# Mutating a nanobody against an Atribacterota deaminase

The target was 2-iminobutanoate/2-iminopropanoate deaminase from Atribacterota, possibly just one domain of the protein. Its binding site was made of loops, and the binder was a 125-residue nanobody. All structures and effects on binding described here were computed, not measured in a laboratory.

Target sequence: MDSIQVVVAGPKNVPYSGALYAGDFIYVSGQVPLDESKQVVGEDIETQTTFVLEKIETLLAKAGANLNHIVKTTVFLTDMKNFSKMNEAYGKKFKDIYPCRSCIEVGQLPAPVLIEIEAIAYFPKK

Starting nanobody: QVQLVESGGGSVQAGGSLRLSCAASGRSISDDNLAWFRQAPGKERENVAVIFAIGDILYYAESVKGRFTISRDNAKNTVYLQMNSLKPEDTAVYYCAANPNRFSFSIKREAFDYWGQGTQVTVSS

The predicted pose of the binder on its target:
């Protein structure tokens, strides 16, 4: 059984990792559309979805993976009326095989944002 | 009794800068979400900027991004709005507001329980 490897550490003084490699999988913590200065990026769901998926892509790249390795996402929306527009932006980021997905409406996310996405990627070591 | 008192308003030429201050008394603001709102004549009061207690997350209205900066000084129990590159469209009464529910991430004015009396900012061409 291989050890768990930290691919990306979490923010300073918080009890979670950004991304972990365990077995053949990369686990990516939920991403929200905040930039490095903790400012909200975009006012609409299309912009926020795109930015979140780009953040996930950046985390996966640290392990040599990309969005096409994702096998599972969970999408948290603050308003399900955004579902169709979220799907449009989300769908543009995947080409061959779409990940398995859950999409749920939540009462609140931990920022004034419309969306959070977490992901699991399948990326076997050689 | 909680009081918020704004200061630093006034008249300035377009392109100028002003720094607004809001001194709080009657409670510590260190665990509050703090905001600046503004209201131009004949318009609804609108959110300008918020600094959230949890995570120091910042929200700015699109019309002020890159020009305005909200900050807080918990030791002085004061919140600030640095306003740069001012435009005539920024002319309004500016209000300081506090939401004591630090677990709220709402930017709507209804979420804010405490309000100052406002300070006038006038930006001339």
């Amino acid at each position: 059984m291989d050890s768990i490897q930290v691919v990306v550490a979490g923010p300073k003084n918080v009890p979670y990792s950004g991304a972990l490699y365990a077995g053949d999988f990369i686990y990516v913590s939920g991403q929200v559309p905040l930039d490095e200065s903790k400012q909200v990026v975009g006012e609409d769901i299309e912009t926020q979805t795109t930015f979140v998926l780009e953040k996930i892509e950046t985390l996966l790249a640290k392990a040599g993976a990309n969005l096409n390795h994702i096998v599972k996402t969970t999408v948290f929306l603050t308003d399900m009326k955004n579902f169709s527009k979220m799907n449009e932006a989300y769908g543009k980021k995947f080409k061959d095989i779409y990940p398995c997905r859950s999409c749920i409406e939540v009462g609140q996310l931990p920022a004034p944002v419309l969306i959070e996405i977490e992901a699991i990627a399948y990326f076997p070591k050689k | 009794q909680v009081q918020l008192v704004e200061s630093g308003g006034g008249s300035v030429q377009a392109g100028g800068s002003l720094r607004l201050s809001c001194a709080a008394s009657g409670r510590s603001i260190s665990d509050d979400n703090l905001a600046w709102f503004r209201q131009a004549p004949g318009k609804e009061r609108e959110n300008v900027a918020v600094i959230f207690a949890i995570g120091d997350i910042l929200y700015y209205a699109e019309s002020v991004k890159g020009r305005f900066t909200i900050s807080r000084d918990n030791a002085k129990n004061t919140v600030y709005l640095q306003m740069n590159s001012l435009k005539p469209e920024d002319t309004a009464v500016y209000y300081c507001a506090a939401n004591p529910n630090r677990f709220s991430f709402s930017i709507k004015r209804e979420a804010f329980d405490y309000w100052g009396q406002g300070t006038q900012v006038t930006v001339s061409s």

Residues are numbered sequentially along each chain, without an antibody numbering scheme. The site included a stretch of the target running from L34 to E43 and another from Q108 to P112. The nanobody faced it with two of its binding loops, CDR2 and CDR3, and some neighbouring framework. Each mutant was built on the best design so far, called the template, and compared with it.

## S104G and F105Q

Once S104G and F105Q were made in CDR3, the binder was predicted to grip the target far more loosely than the template did. In the template, S104 only grazed the target's Q108. F105 hydrogen-bonded to Q108 through the backbone and lay against target residues Q108, P110, A111 and P112.

The mutant could not be placed on the target with confidence. Glutamine is a polar substitute for a ring covering a largely nonpolar surface, and glycine makes a loop more flexible, so either could have contributed.

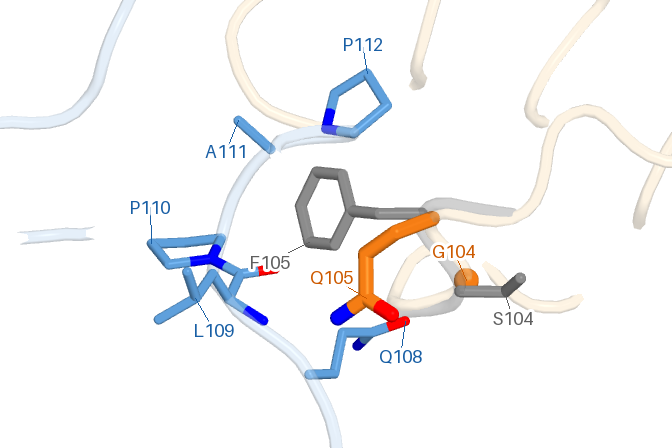
F105Q and S104G laid onto the template's pose beside target residues Q108 to P112, with old side chains gray, new ones orange and the target's residues blue. In every panel, a dashed line is a polar contact in that particular model; only those that persist from model to model count as bonds in the text.

## I57M

The predicted effect of I57M, in CDR2, was strongly detrimental. The binder's I57 had nestled against the target's L34, A111 and P112, linking the two stretches of the site. With methionine, no reliable binding arrangement emerged. Both side chains are hydrophobic, which suggests that shape mattered: isoleucine is compact and branches near the backbone, whereas methionine is long and flexible.

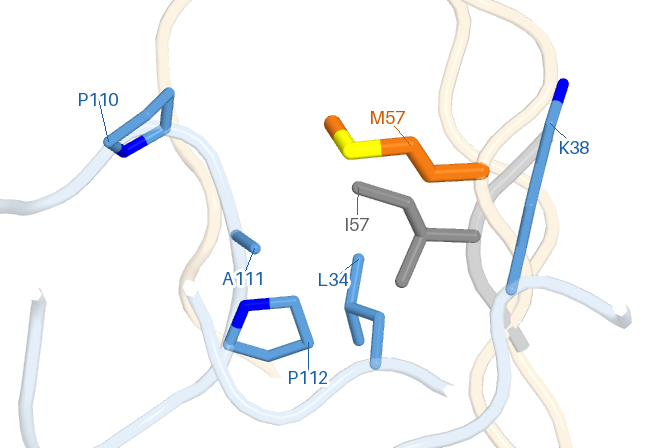
I57M with target residues L34, K38, P110, A111 and P112.

## S104N, F105W and R109P

For S104N, F105W and R109P together, modelled binding worsened sharply. Of these CDR3 residues, S104 had scarcely reached the target and R109 had made no lasting contact, while F105 had covered the target's Q108 and P110 to P112.

The mutant's position was uncertain. Tryptophan may have been too large for that patch, and proline, which restricts the backbone, may have bent the loop. These possibilities could not be separated here.

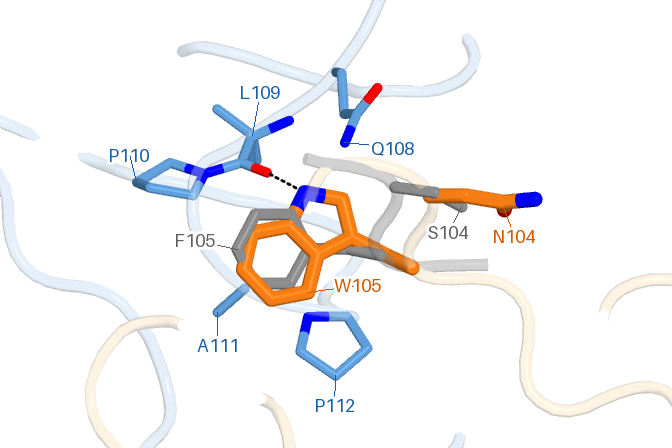
F105W and S104N with target residues Q108 to P112.

## I107M

With I107M in CDR3, the binder was expected to hold the target much more loosely. I107 had rested on the target's P112, a ring also contacted by the binder's F52, I57 and F105. The methionine mutant yielded no dependable complex. A branched side chain probably fitted this closely surrounded spot better than a flexible one did.

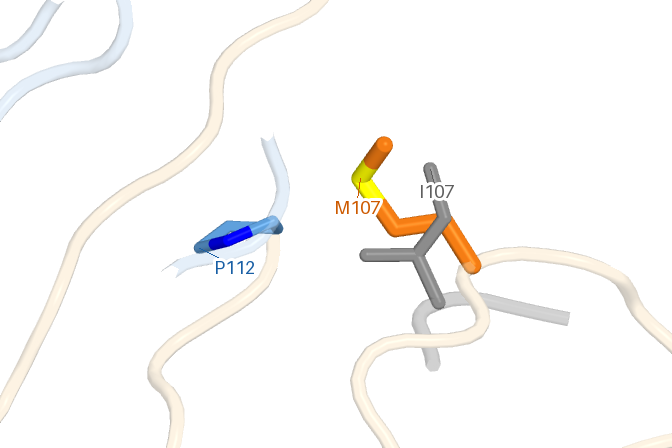
I107M with the target's P112.

## I57Y

The computed effect of I57Y on affinity was severely unfavorable. A broad aromatic ring with a hydroxyl replaced the isoleucine that had touched the target's L34, A111 and P112, and the binder lost its well-defined placement. Together with the methionine result, this suggested a nonpolar space with little tolerance for a different shape.

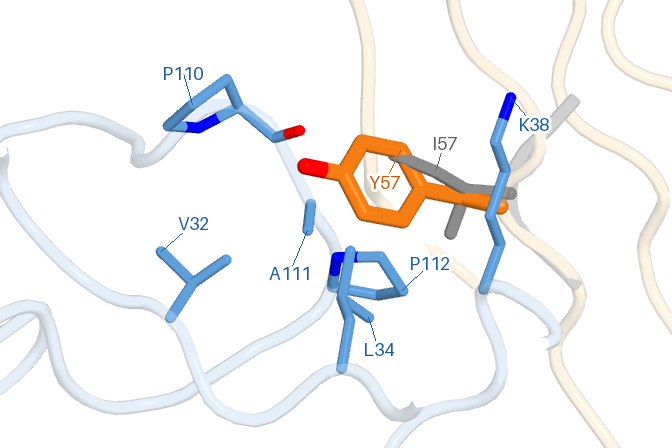
I57Y laid onto the template's pose, with target residues V32, L34, K38 and P110 to P112.

## G55L, Y59Q and S104T

The combination of G55L and Y59Q in CDR2 with S104T in CDR3 made predicted binding far worse. The binder's G55 had formed a backbone hydrogen bond to the target's K38. Y59 had only brushed the target's E43 and P112, as S104 had its Q108.

No trustworthy arrangement was found for the mutant. Leucine offers nothing to a lysine's charge, glutamine gives up an aromatic surface, and threonine adds a branch beside the backbone, but none could be singled out as the cause.

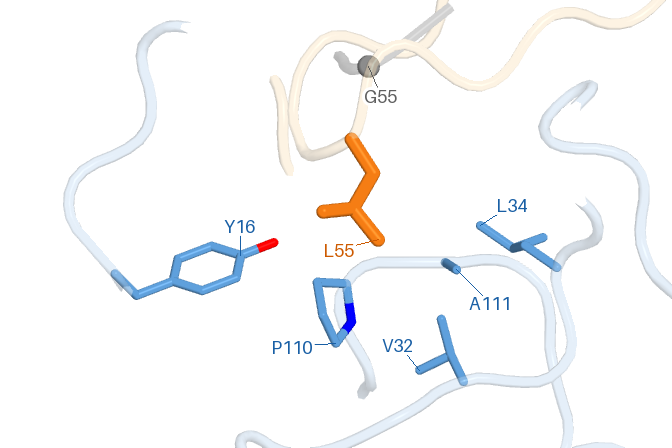
G55L with target residues Y16, V32, L34, P110 and A111.

## F105V

After F105V, the binder's modelled grip was much weaker than the template's, and its position on the target was unresolved. Because this CDR3 mutation was made alone, it tested the phenylalanine directly. Valine is hydrophobic too, but is probably too short to span the target's Q108, P110, A111 and P112 as the flat ring had.

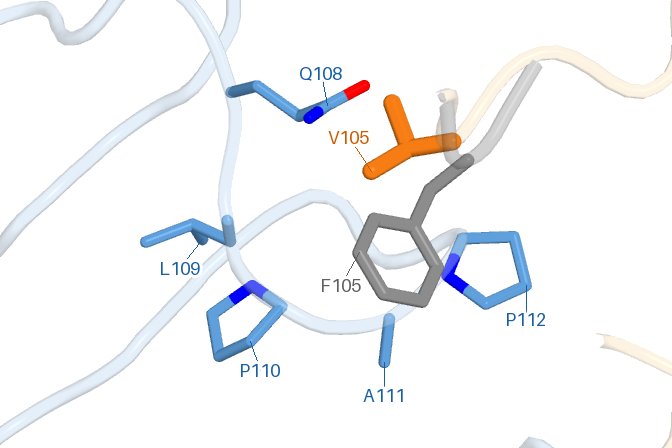
F105V laid onto the template's pose, with target residues Q108 to P112.

## D56W

The predicted effect of D56W, in CDR2, was beneficial, and this mutant became the template. Aspartate and tryptophan alike made only glancing contact with the target's K38, so the contacts at this position did not explain the gain.

Nearby, the new template showed a hydrogen bond from the binder's Y59 to the target's E43. The binder's L58, already paired backbone to backbone with the target's K38, now paired with V40 as well. The mutation may therefore have acted indirectly, through the way CDR2 settled.

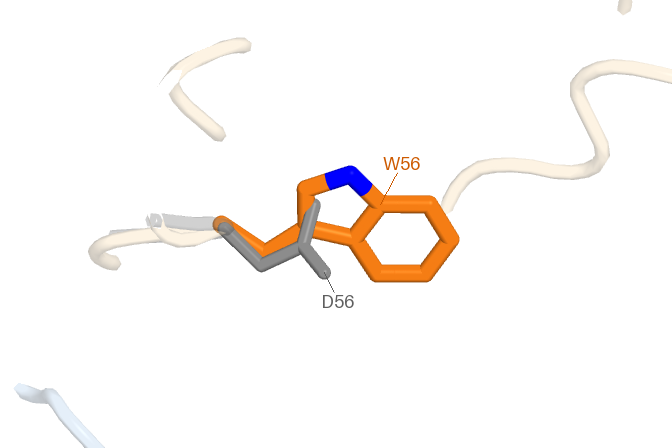
D56W, with no target residue close enough to be drawn.

## S104N and F105W

When S104N and F105W were added to the D56W template, computed binding fell steeply. The light touch of S104 and the broad packing of F105 around the target's Q108 gave way to a complex that could not be confidently modelled. The pair thus fared badly even without R109P. The larger ring was the likelier cause, given how much surface F105 covered, though it was not tested alone.

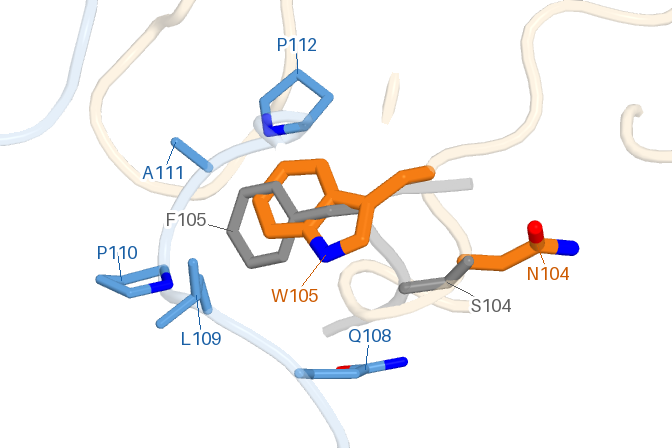
F105W and S104N beside target residues Q108 to P112.

## I57L and F103H

Once I57L in CDR2 and F103H in CDR3 were made, the binder was predicted to hold on far less tightly. I57 had sat against the target's L34, A111 and P112, and F103 had made a backbone hydrogen bond to its Q108. The mutant had no convincing placement.

Leucine matches isoleucine in size but branches farther out, so a poor fit would agree with the earlier results at position 57. The smaller, more polar histidine could also have been responsible.

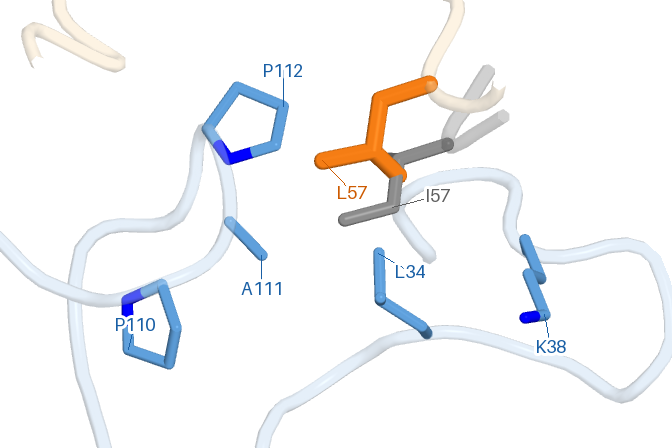
I57L with target residues L34, K38, P110, A111 and P112.

## I57H, Y59Q and F103Y

The expected effect of I57H and Y59Q in CDR2, with F103Y in CDR3, was heavily detrimental, and no reliable complex was obtained. Histidine put a polar ring where I57 had met the target's nonpolar L34, A111 and P112. Glutamine replaced the tyrosine that bonded to the target's E43, while F103Y added a hydroxyl to a residue bonded through the backbone to its Q108. Position 57's earlier sensitivity made histidine a plausible, though unproven, cause.

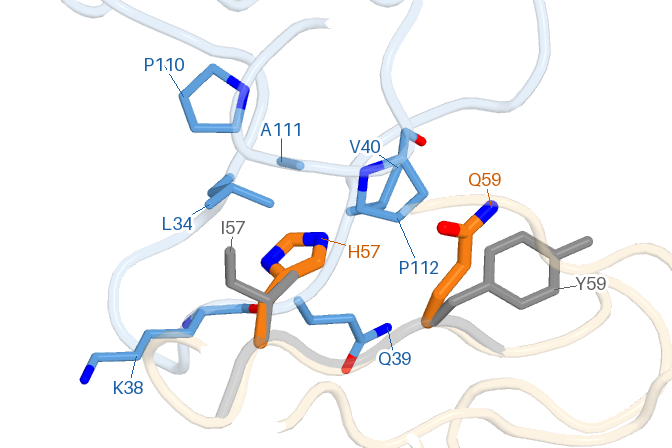
I57H and Y59Q laid onto the template's pose, with target residues L34, K38 to V40 and P110 to P112.

## F52L, L58I and F105I

For F52L and L58I in CDR2 plus F105I in CDR3, predicted binding deteriorated greatly. F52 had leaned on the target's P112, and F105 on its Q108 and P110 to P112. L58 had lain against the target's Q39 while pairing with the backbone of K38 and V40.

The mutant's placement was doubtful even though all three positions stayed hydrophobic. Aromatic faces stack well on proline, so removing two may have been costly, although the altered branching at position 58 could also have mattered.

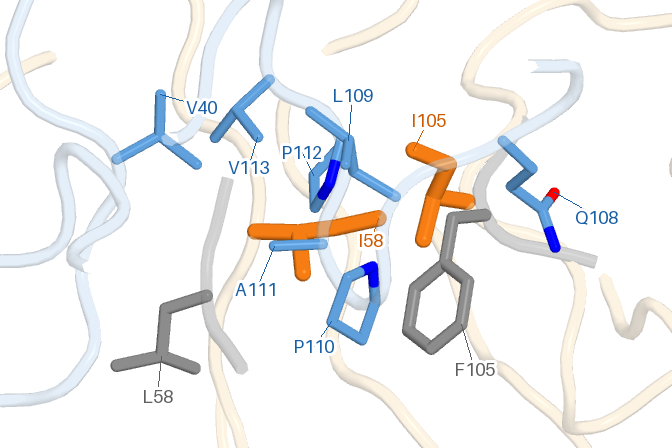
F105I and L58I laid onto the template's pose, with target residues V40 and Q108 to V113.

## G55E, F103Y and S104N

With G55E in CDR2 and F103Y and S104N in CDR3, the binder was predicted to grip more tightly, and all three were carried into the new template. Where G55 had made a backbone hydrogen bond to the target's K38, E55 formed a salt bridge with it. Y103 kept the backbone bond to the target's Q108, and N104 touched Q108 as lightly as serine had.

The pairing of opposite charges was the most evident explanation, though no mutant isolated it. F103Y and S104N had both appeared in much poorer mutants, a reminder that a combination's result need not apply to each member.

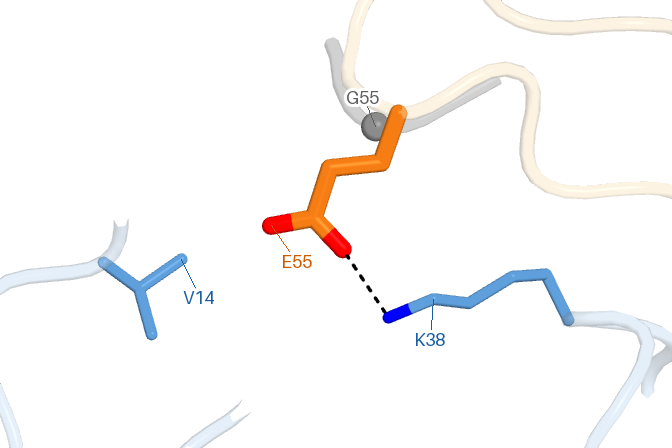
G55E with target residues V14 and K38.

## W56G and Y59W

The modelled effect of W56G and Y59W, both in CDR2, was favorable, and this mutant became the template. Glycine at position 56 skimmed the target's K38 just as tryptophan had, so the bulky ring was evidently not required there.

At position 59, tyrosine's hydrogen bond to the target's E43 was exchanged for tryptophan's packing against V40 and P112. Covering nonpolar surface on both stretches may have been worth more than that bond, though added flexibility from glycine could have helped too.

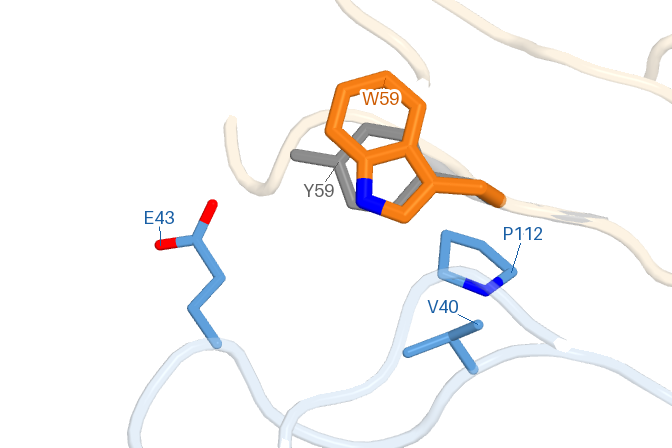
Y59W with target residues V40, E43 and P112.

## E55K and I57W

On introducing E55K and I57W into CDR2, computed binding became far worse, with no well-supported placement. Lysine replaced the salt-bridge partner of the target's K38 with a like charge. Tryptophan brought a large double ring to where I57 had fitted against the target's L34 and A111. Repulsion, crowding or both could account for the loss.

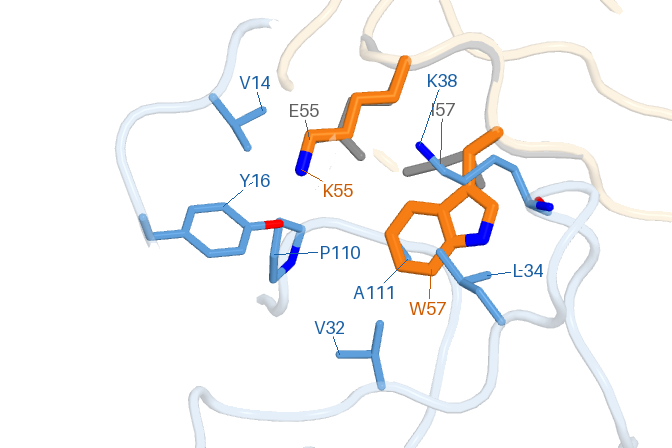
I57W and E55K laid onto the template's pose, with target residues V14, Y16, V32, L34, K38, P110 and A111.

## The best design

The best design was the template made by W56G and Y59W. Relative to the start it carried G55E, D56G, Y59W, F103Y and S104N. It had a confidently modelled interface and was predicted to bind far better than the starting nanobody.

Final nanobody: QVQLVESGGGSVQAGGSLRLSCAASGRSISDDNLAWFRQAPGKERENVAVIFAIEGILWYAESVKGRFTISRDNAKNTVYLQMNSLKPEDTAVYYCAANPNRYNFSIKREAFDYWGQGTQVTVSS

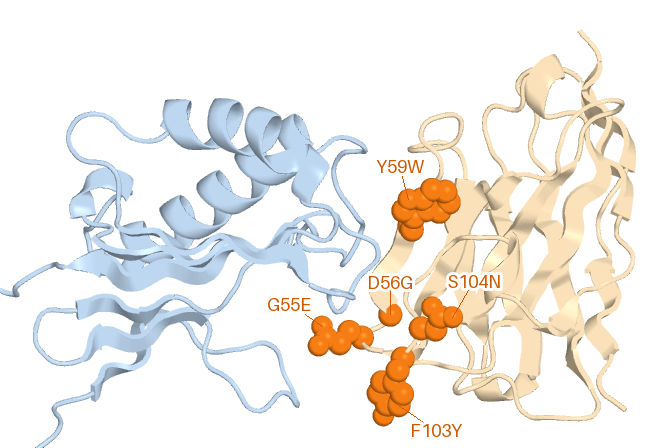
The whole final complex, with the target pale blue, the binder pale orange and side chains that differ from the start as orange spheres.

## What this target wants from a binder

The predictions favored a closely fitted nonpolar core, with the binder's I57 against the target's L34 and A111, F105 across its Q108, P110 and A111, and F52 and I107 on its P112. Single mutations supported keeping isoleucine at 57 and 107 and phenylalanine at 105. The evidence for F52 came only from its contacts and one combined mutant.

Around that core, the favored design had an acidic residue at 55 facing the target's K38 and a large aromatic at 59 covering its V40 and P112, each introduced alongside other mutations. It retained backbone hydrogen bonds from L58 to the target's K38 and V40, and from Y103 and F105 to its Q108. The binder's L58 and framework Y60 packed against the target's Q39. Framework E62 lay against the like-charged target residue E43, an arrangement that was never varied.

The predictions left room for change at the lightly engaged positions 56 and 104. They argued against reshaping the core, even with similar hydrophobic side chains, and, less certainly, against leucine or lysine at 55 and glutamine at 59.